# Nanobody variants against the phosphocarrier protein HPr

A phenylalanine on a surface helix marks the site studied here on HPr, a phosphocarrier protein from Gammaproteobacteria. The site also takes in a second helix, bearing an arginine and a lysine, and the neighboring loops. All structures and binding outcomes below are computational estimates, and none has been measured.

Target sequence: MIQRAVTISAPHGLHTRPAALLVKAAQDFPCTITVLSQGRQASAKSLFRLQTLDLRYGTEITLQAEGEQAEQAIDRLSDMLSDLK

Starting nanobody: EVQLVESGGGVVQPGGSLRLSCAASGFTFSDSEMYWYRQAAGIERELIAAILFDGITFYVDSVKGRFTISRDNSENTMYLQMNSLRAEDTGLYYCAREPEYPYNILNLDGWIWGQGTLVTVSS

Here is the predicted structure of the unmutated complex.
């Protein structure tokens, strides 16, 4: 299991468009990928579950991955989160 | 004024099909994320499908593989093709437009709704 803390830097939070891009990228990996935020969690592969986490600008989340390609998945999603607007 | 008008609801037997339409006006439809919700009697409105401005689609598990959301930007219209209908699909179906920059879909403040179109699946 690989974990990494990331802060939401998108100025308007992880709103629908950037959230959808993240979800589609996560779906390309075979591993289980979970977003943890403020005591709640959602699969990174489920847009509607992810959008229940209230991921506004400045929120620190933990990306958690388990299984095949877990490290590559965390690297990819961390990079996306730093670039998404 | 932003308006959404649903149509295409009706009575159908289990296993049947219906196609719902949502005619939109008063905003730039081609730049908007659009949604279908449904509401059964005594239950809260629940999201069932979304389509992004560029055509990417998302579905809840209960309708995945049976429902297809689509859009026609030249007609400012969104559609929901519903196949293999079940009794539990009975309800009032709403199209919806999200507010600007929604990062929490449980907060429906600022969402724009149509009047709904009734779908009844009964044998």
């Amino acid at each position: 299991m690989i974990q990494r803390a990331v802060t939401i830097s998108a100025p308007h939070g992880l709103h629908t468009r950037p959230a959808a891009l993240l979800v589609k990228a996560a779906q390309d990996f075979p591993c289980t990928i979970t977003v943890l935020s403020q005591g709640r969690q959602a699969s990174a592969k489920s847009l509607f579950r992810l959008q229940t986490l209230d991921l506004r600008y400045g929120t620190e989340i933990t990306l958690q991955a388990e299984g095949e390609q877990a490290e590559q998945a965390i690297d990819r999603l961390s990079d996306m989160l730093s670039d998404l607007k | 004024e932003v308006q959404l008008v649903e149509s295409g609801g009706g009575v159908v037997q289990p296993g049947g099909s219906l196609r719902l339409s949502c005619a939109a006006s008063g905003f730039t439809f081609s730049d908007s994320e659009m949604y279908w919700y449904r509401q059964a009697a005594g239950i809260e409105r629940e999201l069932i499908a979304a389509i992004l401005f560029d055509g990417i689609t998302f579905y809840v598990d209960s309708v995945k593989g049976r429902f297809t959301i689509s859009r026609d930007n030249s007609e400012n219209t969104m559609y929901l093709q519903m196949n293999s209908l079940r009794a539990e699909d009975t309800g009032l179906y709403y199209c919806a437009r999200e507010p600007e920059y929604p990062y929490n879909i449980l907060n429906l403040d600022g969402w724009i709704w149509g009047q709904g179109t009734l779908v009844t699946v009964s044998s």

Residues are numbered sequentially along each chain, not by an antibody scheme. At the start, the binder's CDR2 and framework meet target Phe48, CDR1 and CDR2 contact target Arg17, and CDR3 reaches target His12, His15 and the stretch from Gln51 to Arg56. Each round alters the best design so far.

Round 1. In silico, the F53E variant's affinity declines sharply relative to the starting design. Binder Phe53 in CDR2 lies against target Arg17, and the variant cannot be placed with confidence. Glutamate might seem a natural partner for arginine, but it may crowd negative charge into a region that already holds binder Asp31, Glu33 and Asp54.

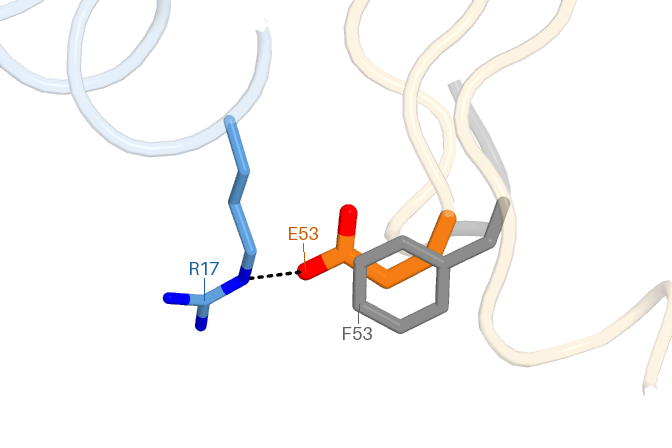
F53E beside target Arg17, with the old side chain in gray, the new one in orange and the target in blue. These views use one predicted model apiece and draw its polar contacts as dashes; the description keeps to bonds found in a majority of the models.

Round 2. Were the binder to take on E33D and I56L, the predicted result would be weaker binding. Binder Glu33 forms a salt bridge with target Arg17, and binder Ile56 rests on target Lys24. The shorter aspartate may reach the arginine less well, but without a reliable model of the complex, this round cannot separate the two changes.

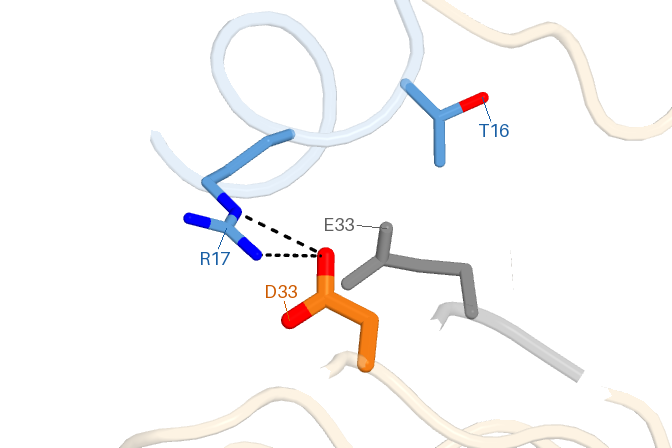
E33D with target Thr16 and Arg17.

Round 3. Against the target, the F53S and F58G form is predicted to perform far worse than the starting design. The changes remove two CDR2 rings, one touching target Arg17 and the other spanning target Ala20, Lys24, Leu47 and Phe48. The variant's placement is uncertain, though glycine at 58 would plausibly leave that largely nonpolar patch uncovered.

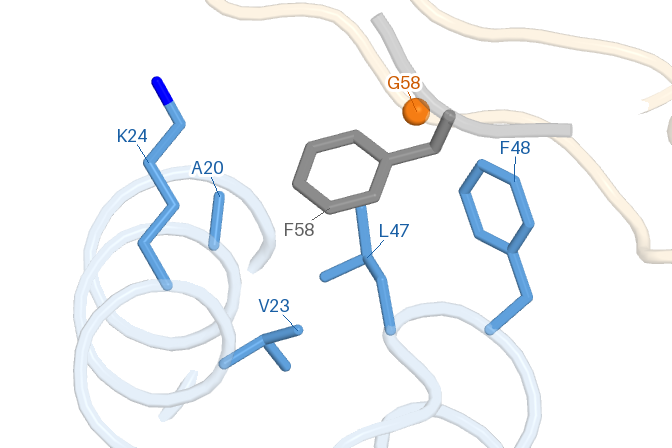
F58G with target Ala20, Val23, Lys24, Leu47 and Phe48.

Round 4. The Y101A variant's computed affinity falls below that of the starting design. Binder Tyr101 in CDR3 lies against target His12 and His15. No dependable pose emerges, but a methyl group is unlikely to replace the broad surface that a ring offers these histidines.

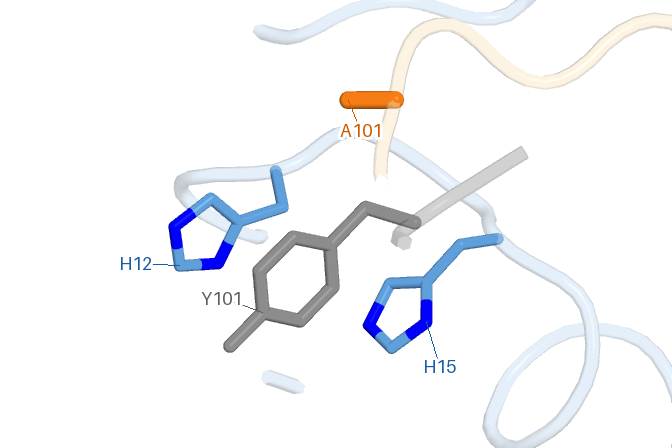
Y101A, laid onto the earlier design's pose, with target His12 and His15.

Round 5. With N104K, the expected result is a large loss of binding. Binder Asn104 in CDR3 hydrogen-bonds to target Asp54. Lysine could in principle pair with that acid, yet the variant finds no convincing fit, which suggests that side-chain length and geometry matter more here than opposite charge.

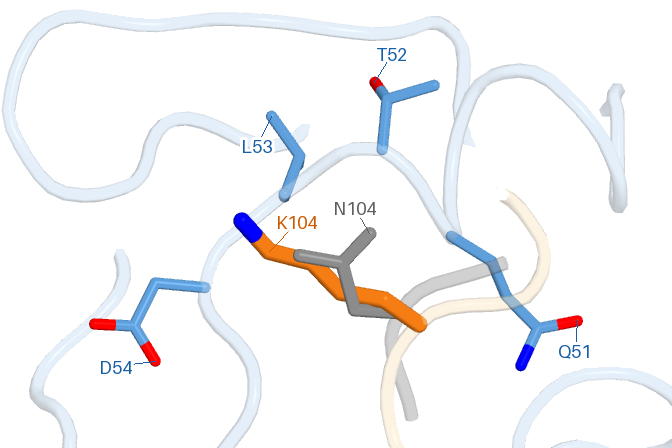
N104K with target Gln51, Thr52, Leu53 and Asp54.

Round 6. The I56L form is predicted to bind better than the starting design, and it becomes the best design so far. Leucine keeps the CDR2 contact with target Lys24, while binder Ile105 loses its contact with target Phe48, so the contacts do not explain the gain. Because I56L helps alone, E33D is the likely liability in round 2.

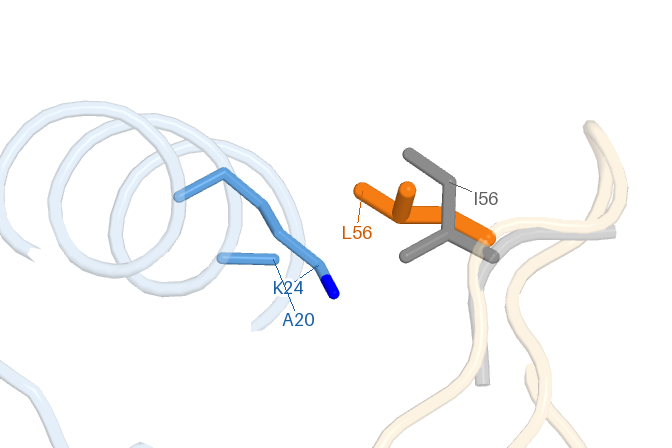
I56L with target Ala20 and Lys24.

Round 7. In silico, the affinity of the Y35W and Y101W variant drops far below that of the best design so far. Binder position 35 in CDR1 trades a hydrogen bond to target Thr16 for packing against Thr16 and Phe48. Binder Trp101 touches target His12 but not His15, and binder Asn104 loses its bond to target Asp54. Either bulkier ring may disturb the fit.

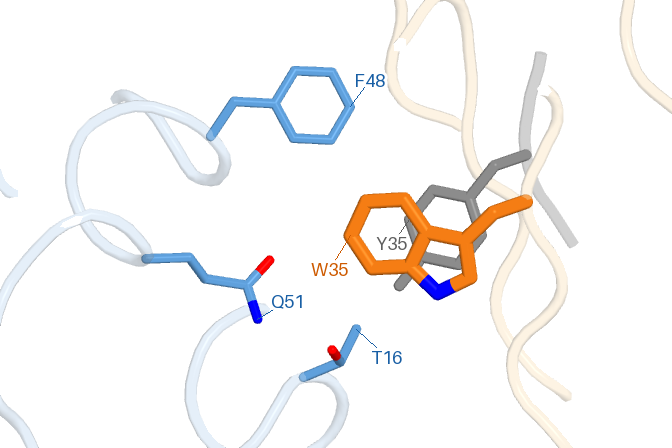
Y35W with target Thr16, Phe48 and Gln51.

Round 8. Adding F53S and P102A brings a predicted improvement in binding, and both are carried forward. Binder Ala102 keeps the backbone hydrogen bond to target Thr16 and adds another, plausibly because alanine has the amide hydrogen that proline lacks. Binder Leu52 also comes to rest on that threonine. Target Arg17 is only grazed by binder Ser53 and loses its bonds to binder Asp31 and its packing with binder Glu33, but it gains a salt bridge to binder Asp54. Neither change can be credited alone, although the result points to F58G as the main problem in round 3.

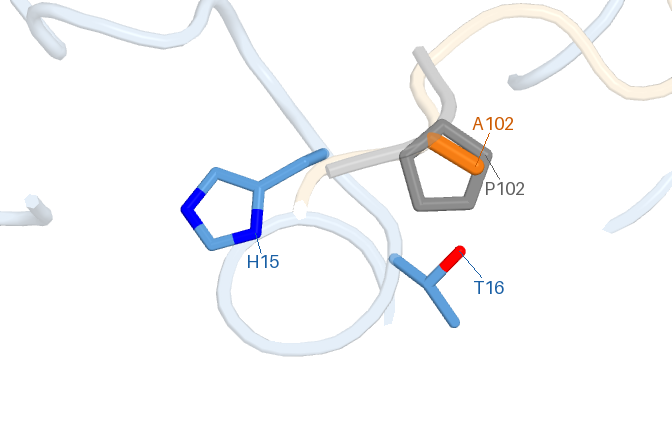
P102A with target His15 and Thr16.

Round 9. Against the target, the Y59I and Y101Q form is modelled as far worse than the best design so far. Binder position 59 gives up only a marginal contact with target Phe48. Binder Gln101 hydrogen-bonds to target His12 but leaves His15, and binder Ala102 loses its backbone bonds to target Thr16. These CDR3 losses appear to outweigh new contacts elsewhere with target Thr16 and Ala20.

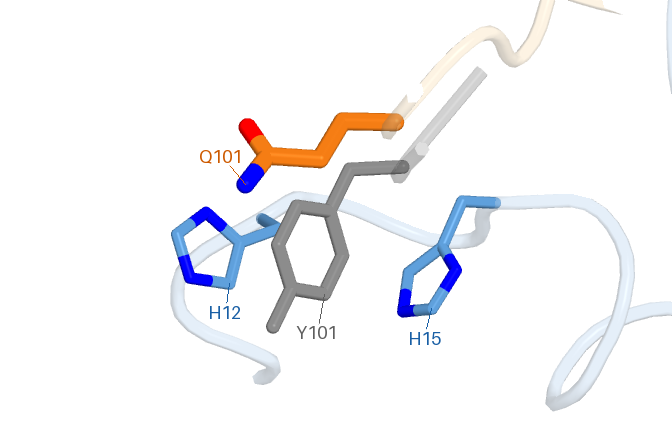
Y101Q with target His12 and His15.

Round 10. Computed affinity declines steeply for the variant with S53T and Y103K, which has no trustworthy pose. Binder Ser53 hardly meets the target, whereas binder Tyr103 lies across target His15, Asp54 and Arg56. Replacing that ring with a positive charge near an arginine is the likelier cause, though the threonine may contribute.

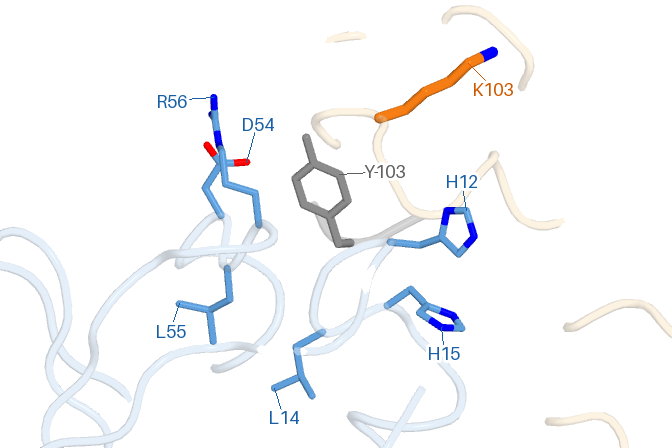
Y103K, laid onto the earlier design's pose, with target residues including His15, Asp54 and Arg56.

Round 11. Were the binder to take on T57W and Y101N, the predicted result would be a large loss of binding. Binder Thr57 in CDR2 only brushes target Lys24, while binder Tyr101 covers target His12 and His15. The modelled complex is too uncertain to show whether the added bulk or the missing ring is responsible.

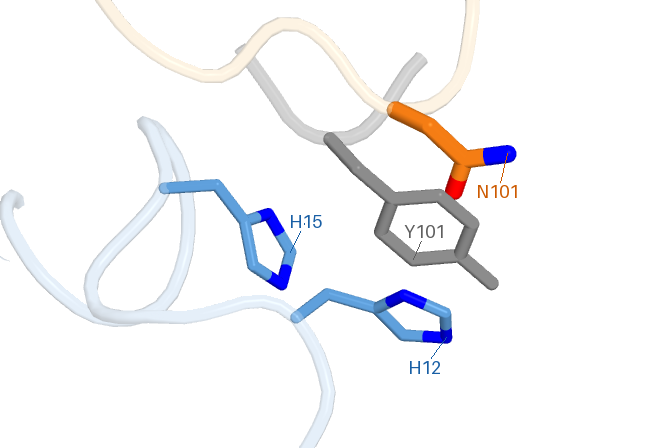
Y101N with target His12 and His15.

Round 12. The F58W and A102Q form is predicted to perform on a par with the best design so far, and it is not kept. Binder Trp58 retains target Phe48 but gives up Ala20, Val23, Lys24 and Leu47, and binder Leu56 and Val60 also lose contacts. In exchange, binder Gln102 adds hydrogen bonds to target Thr16 and Gln51, and binder Tyr35 and Ile105 settle against target Phe48. The gains and losses may cancel.

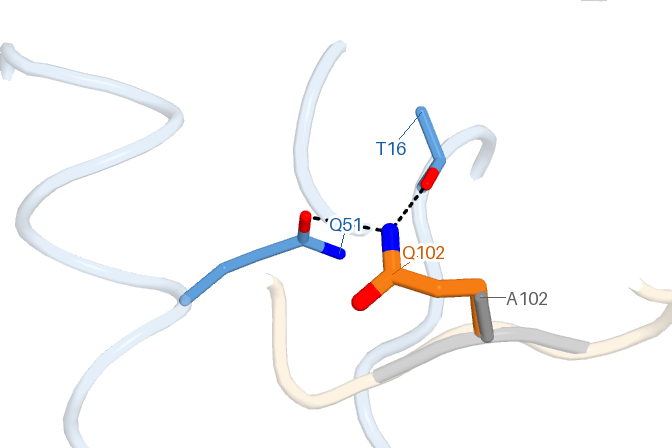
A102Q with target Thr16 and Gln51.

Round 13. In silico, the Y101N variant's affinity falls far below that of the best design so far. Binder Asn101 still touches target His12 but no longer His15, which suggests that spanning both histidines matters. This change alone could account for the result of round 11.

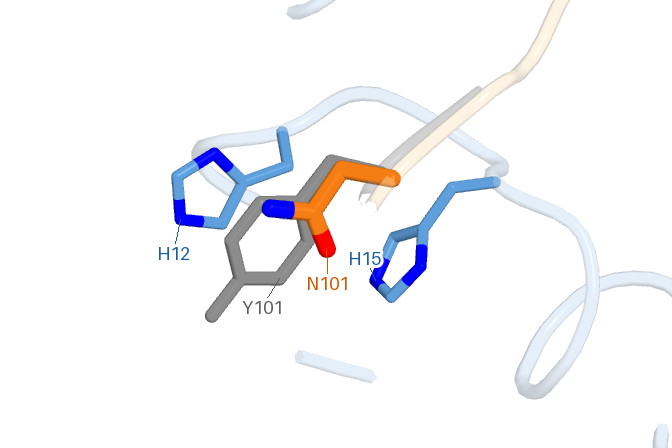
Y101N beside target His12 and His15.

Round 14. With Y35T and I105N, the expected result is much weaker binding. Binder Tyr35 lightly touches target Thr16, Phe48 and Gln51, while binder Ile105 lies against target Gln51 and pairs with its backbone. No reliable placement emerges, but both changes remove nonpolar surface that may support this part of the interface.

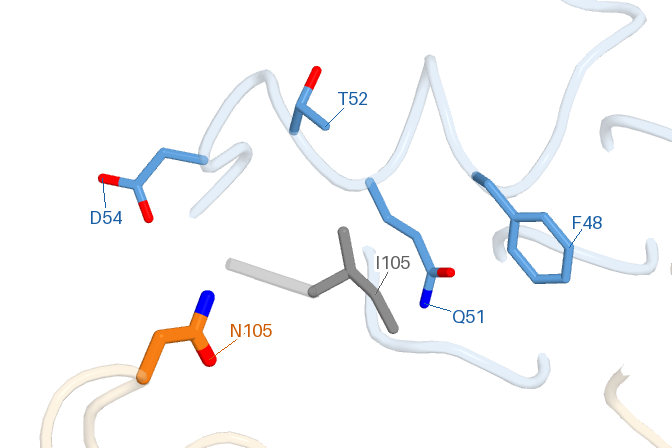
I105N, laid onto the earlier design's pose, with target Phe48, Gln51, Thr52 and Asp54.

Round 15. Against the target, the L56V and I105T form is predicted to perform far worse than the best design so far. Binder Val56 still meets target Lys24, and binder Thr105 keeps both the packing and the backbone bond with target Gln51. The contacts leave the decline unexplained, although smaller side chains may fill the same spaces less completely.

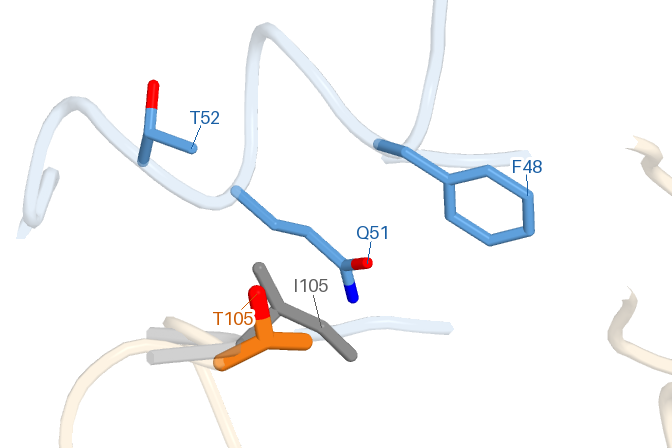
I105T with target Phe48, Gln51 and Thr52.

Round 16. The L52V and S53G variant's computed affinity improves over the best design so far, and both changes are carried forward. Binder Val52 contacts target Thr16, Arg17 and Ala20, where leucine reaches only Thr16, and binder Gly53, like serine, just grazes Arg17. Binder Leu56 gains target Ala20 and Leu21, while binder Asp54 loses its salt bridge to target Arg17. Together, the smaller residues may let CDR2 settle closer to the helix.

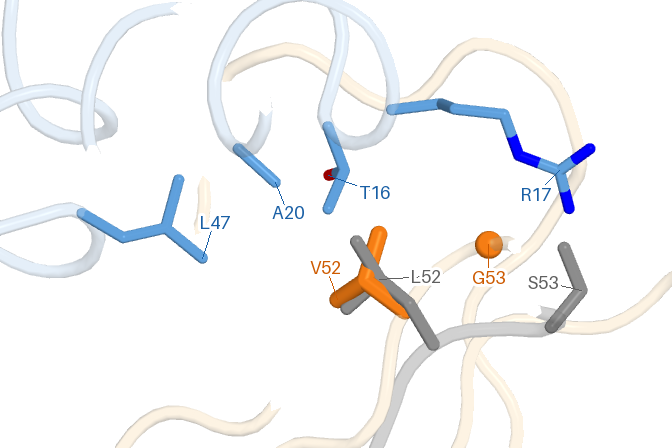
L52V and S53G with target Thr16, Arg17, Ala20 and Leu47.

Round 17. Were the binder to take on F58Y and A102Q, the predicted result would be weaker binding. Binder Tyr58 keeps the ring's contacts and adds a hydrogen bond to the backbone of target Ala20, while binder Gln102 adds one to target Thr16. The contacts do not account for the decline; burying the new polar groups may cost more than their bonds repay.

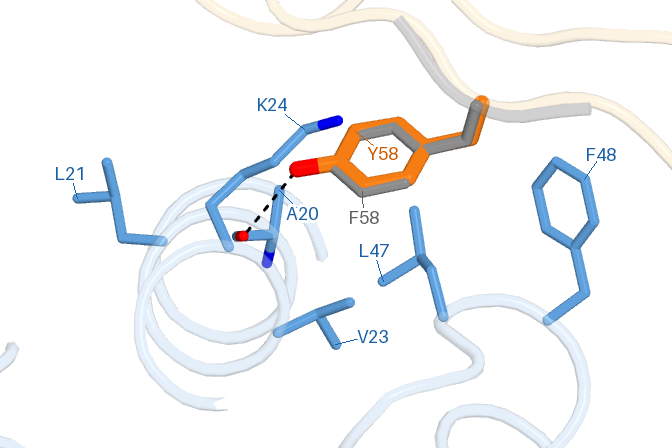
F58Y with target Ala20, Leu21, Val23, Lys24, Leu47 and Phe48.

Round 18. The V52F and E98Q form is modelled as binding far worse than the best design so far. Binder Phe52 touches the same target residues as valine, and binder Gln98 in CDR3 keeps the packing and hydrogen bond with target Thr16. However, the salt bridge to target Arg17 passes from binder Glu33 to binder Asp54, and binder Leu56 loses target Ala20 and Leu21. The larger ring may displace CDR2, though the lost charge at 98 could also matter.

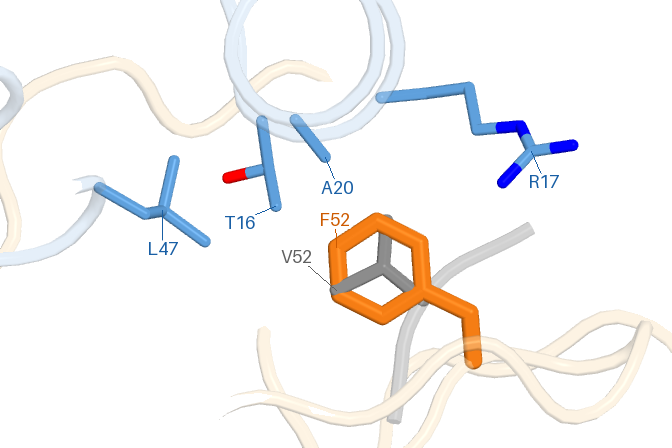
V52F with target Thr16, Arg17, Ala20 and Leu47.

The best design overall is that of round 16. It carries L52V, F53G, I56L and P102A relative to the start and is predicted to bind far better, with a confidently modelled interface.

Final nanobody: EVQLVESGGGVVQPGGSLRLSCAASGFTFSDSEMYWYRQAAGIERELIAAIVGDGLTFYVDSVKGRFTISRDNSENTMYLQMNSLRAEDTGLYYCAREPEYAYNILNLDGWIWGQGTLVTVSS

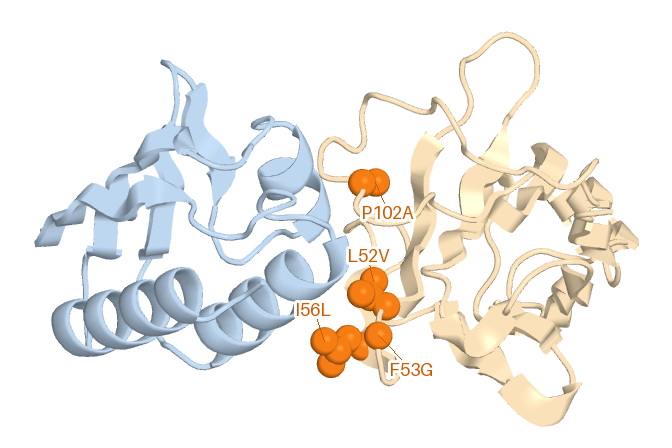
The whole final complex, with the target in pale blue, the binder in pale orange and the side chains that differ from the start as orange spheres.

Along the target helix from Thr16 to Lys24, the predictions favor a compact, nonpolar CDR2: valine at 52 paired with a small residue at 53, leucine at 56 and phenylalanine at 58. That ring also reaches target Phe48, which binder Leu47, Ala50, Val60 and Ile105 help to enclose. Target Arg17 appears best served by a full-length glutamate at binder position 33.

In CDR3, the predictions most clearly favor binder Tyr101 across target His12 and His15, and binder Asn104 against target Asp54. Evidence from paired changes also supports binder Tyr103, Ile105 and Ala102, whose backbone joins binder Glu98 in hydrogen-bonding to target Thr16. The predictions argue against replacing Tyr101, stripping the ring from 58, or placing glutamate at 53 or lysine at 104, and less directly against larger rings at 35 and 52. On this surface, close fit seems to count for more than an added charge or side-chain hydrogen bond.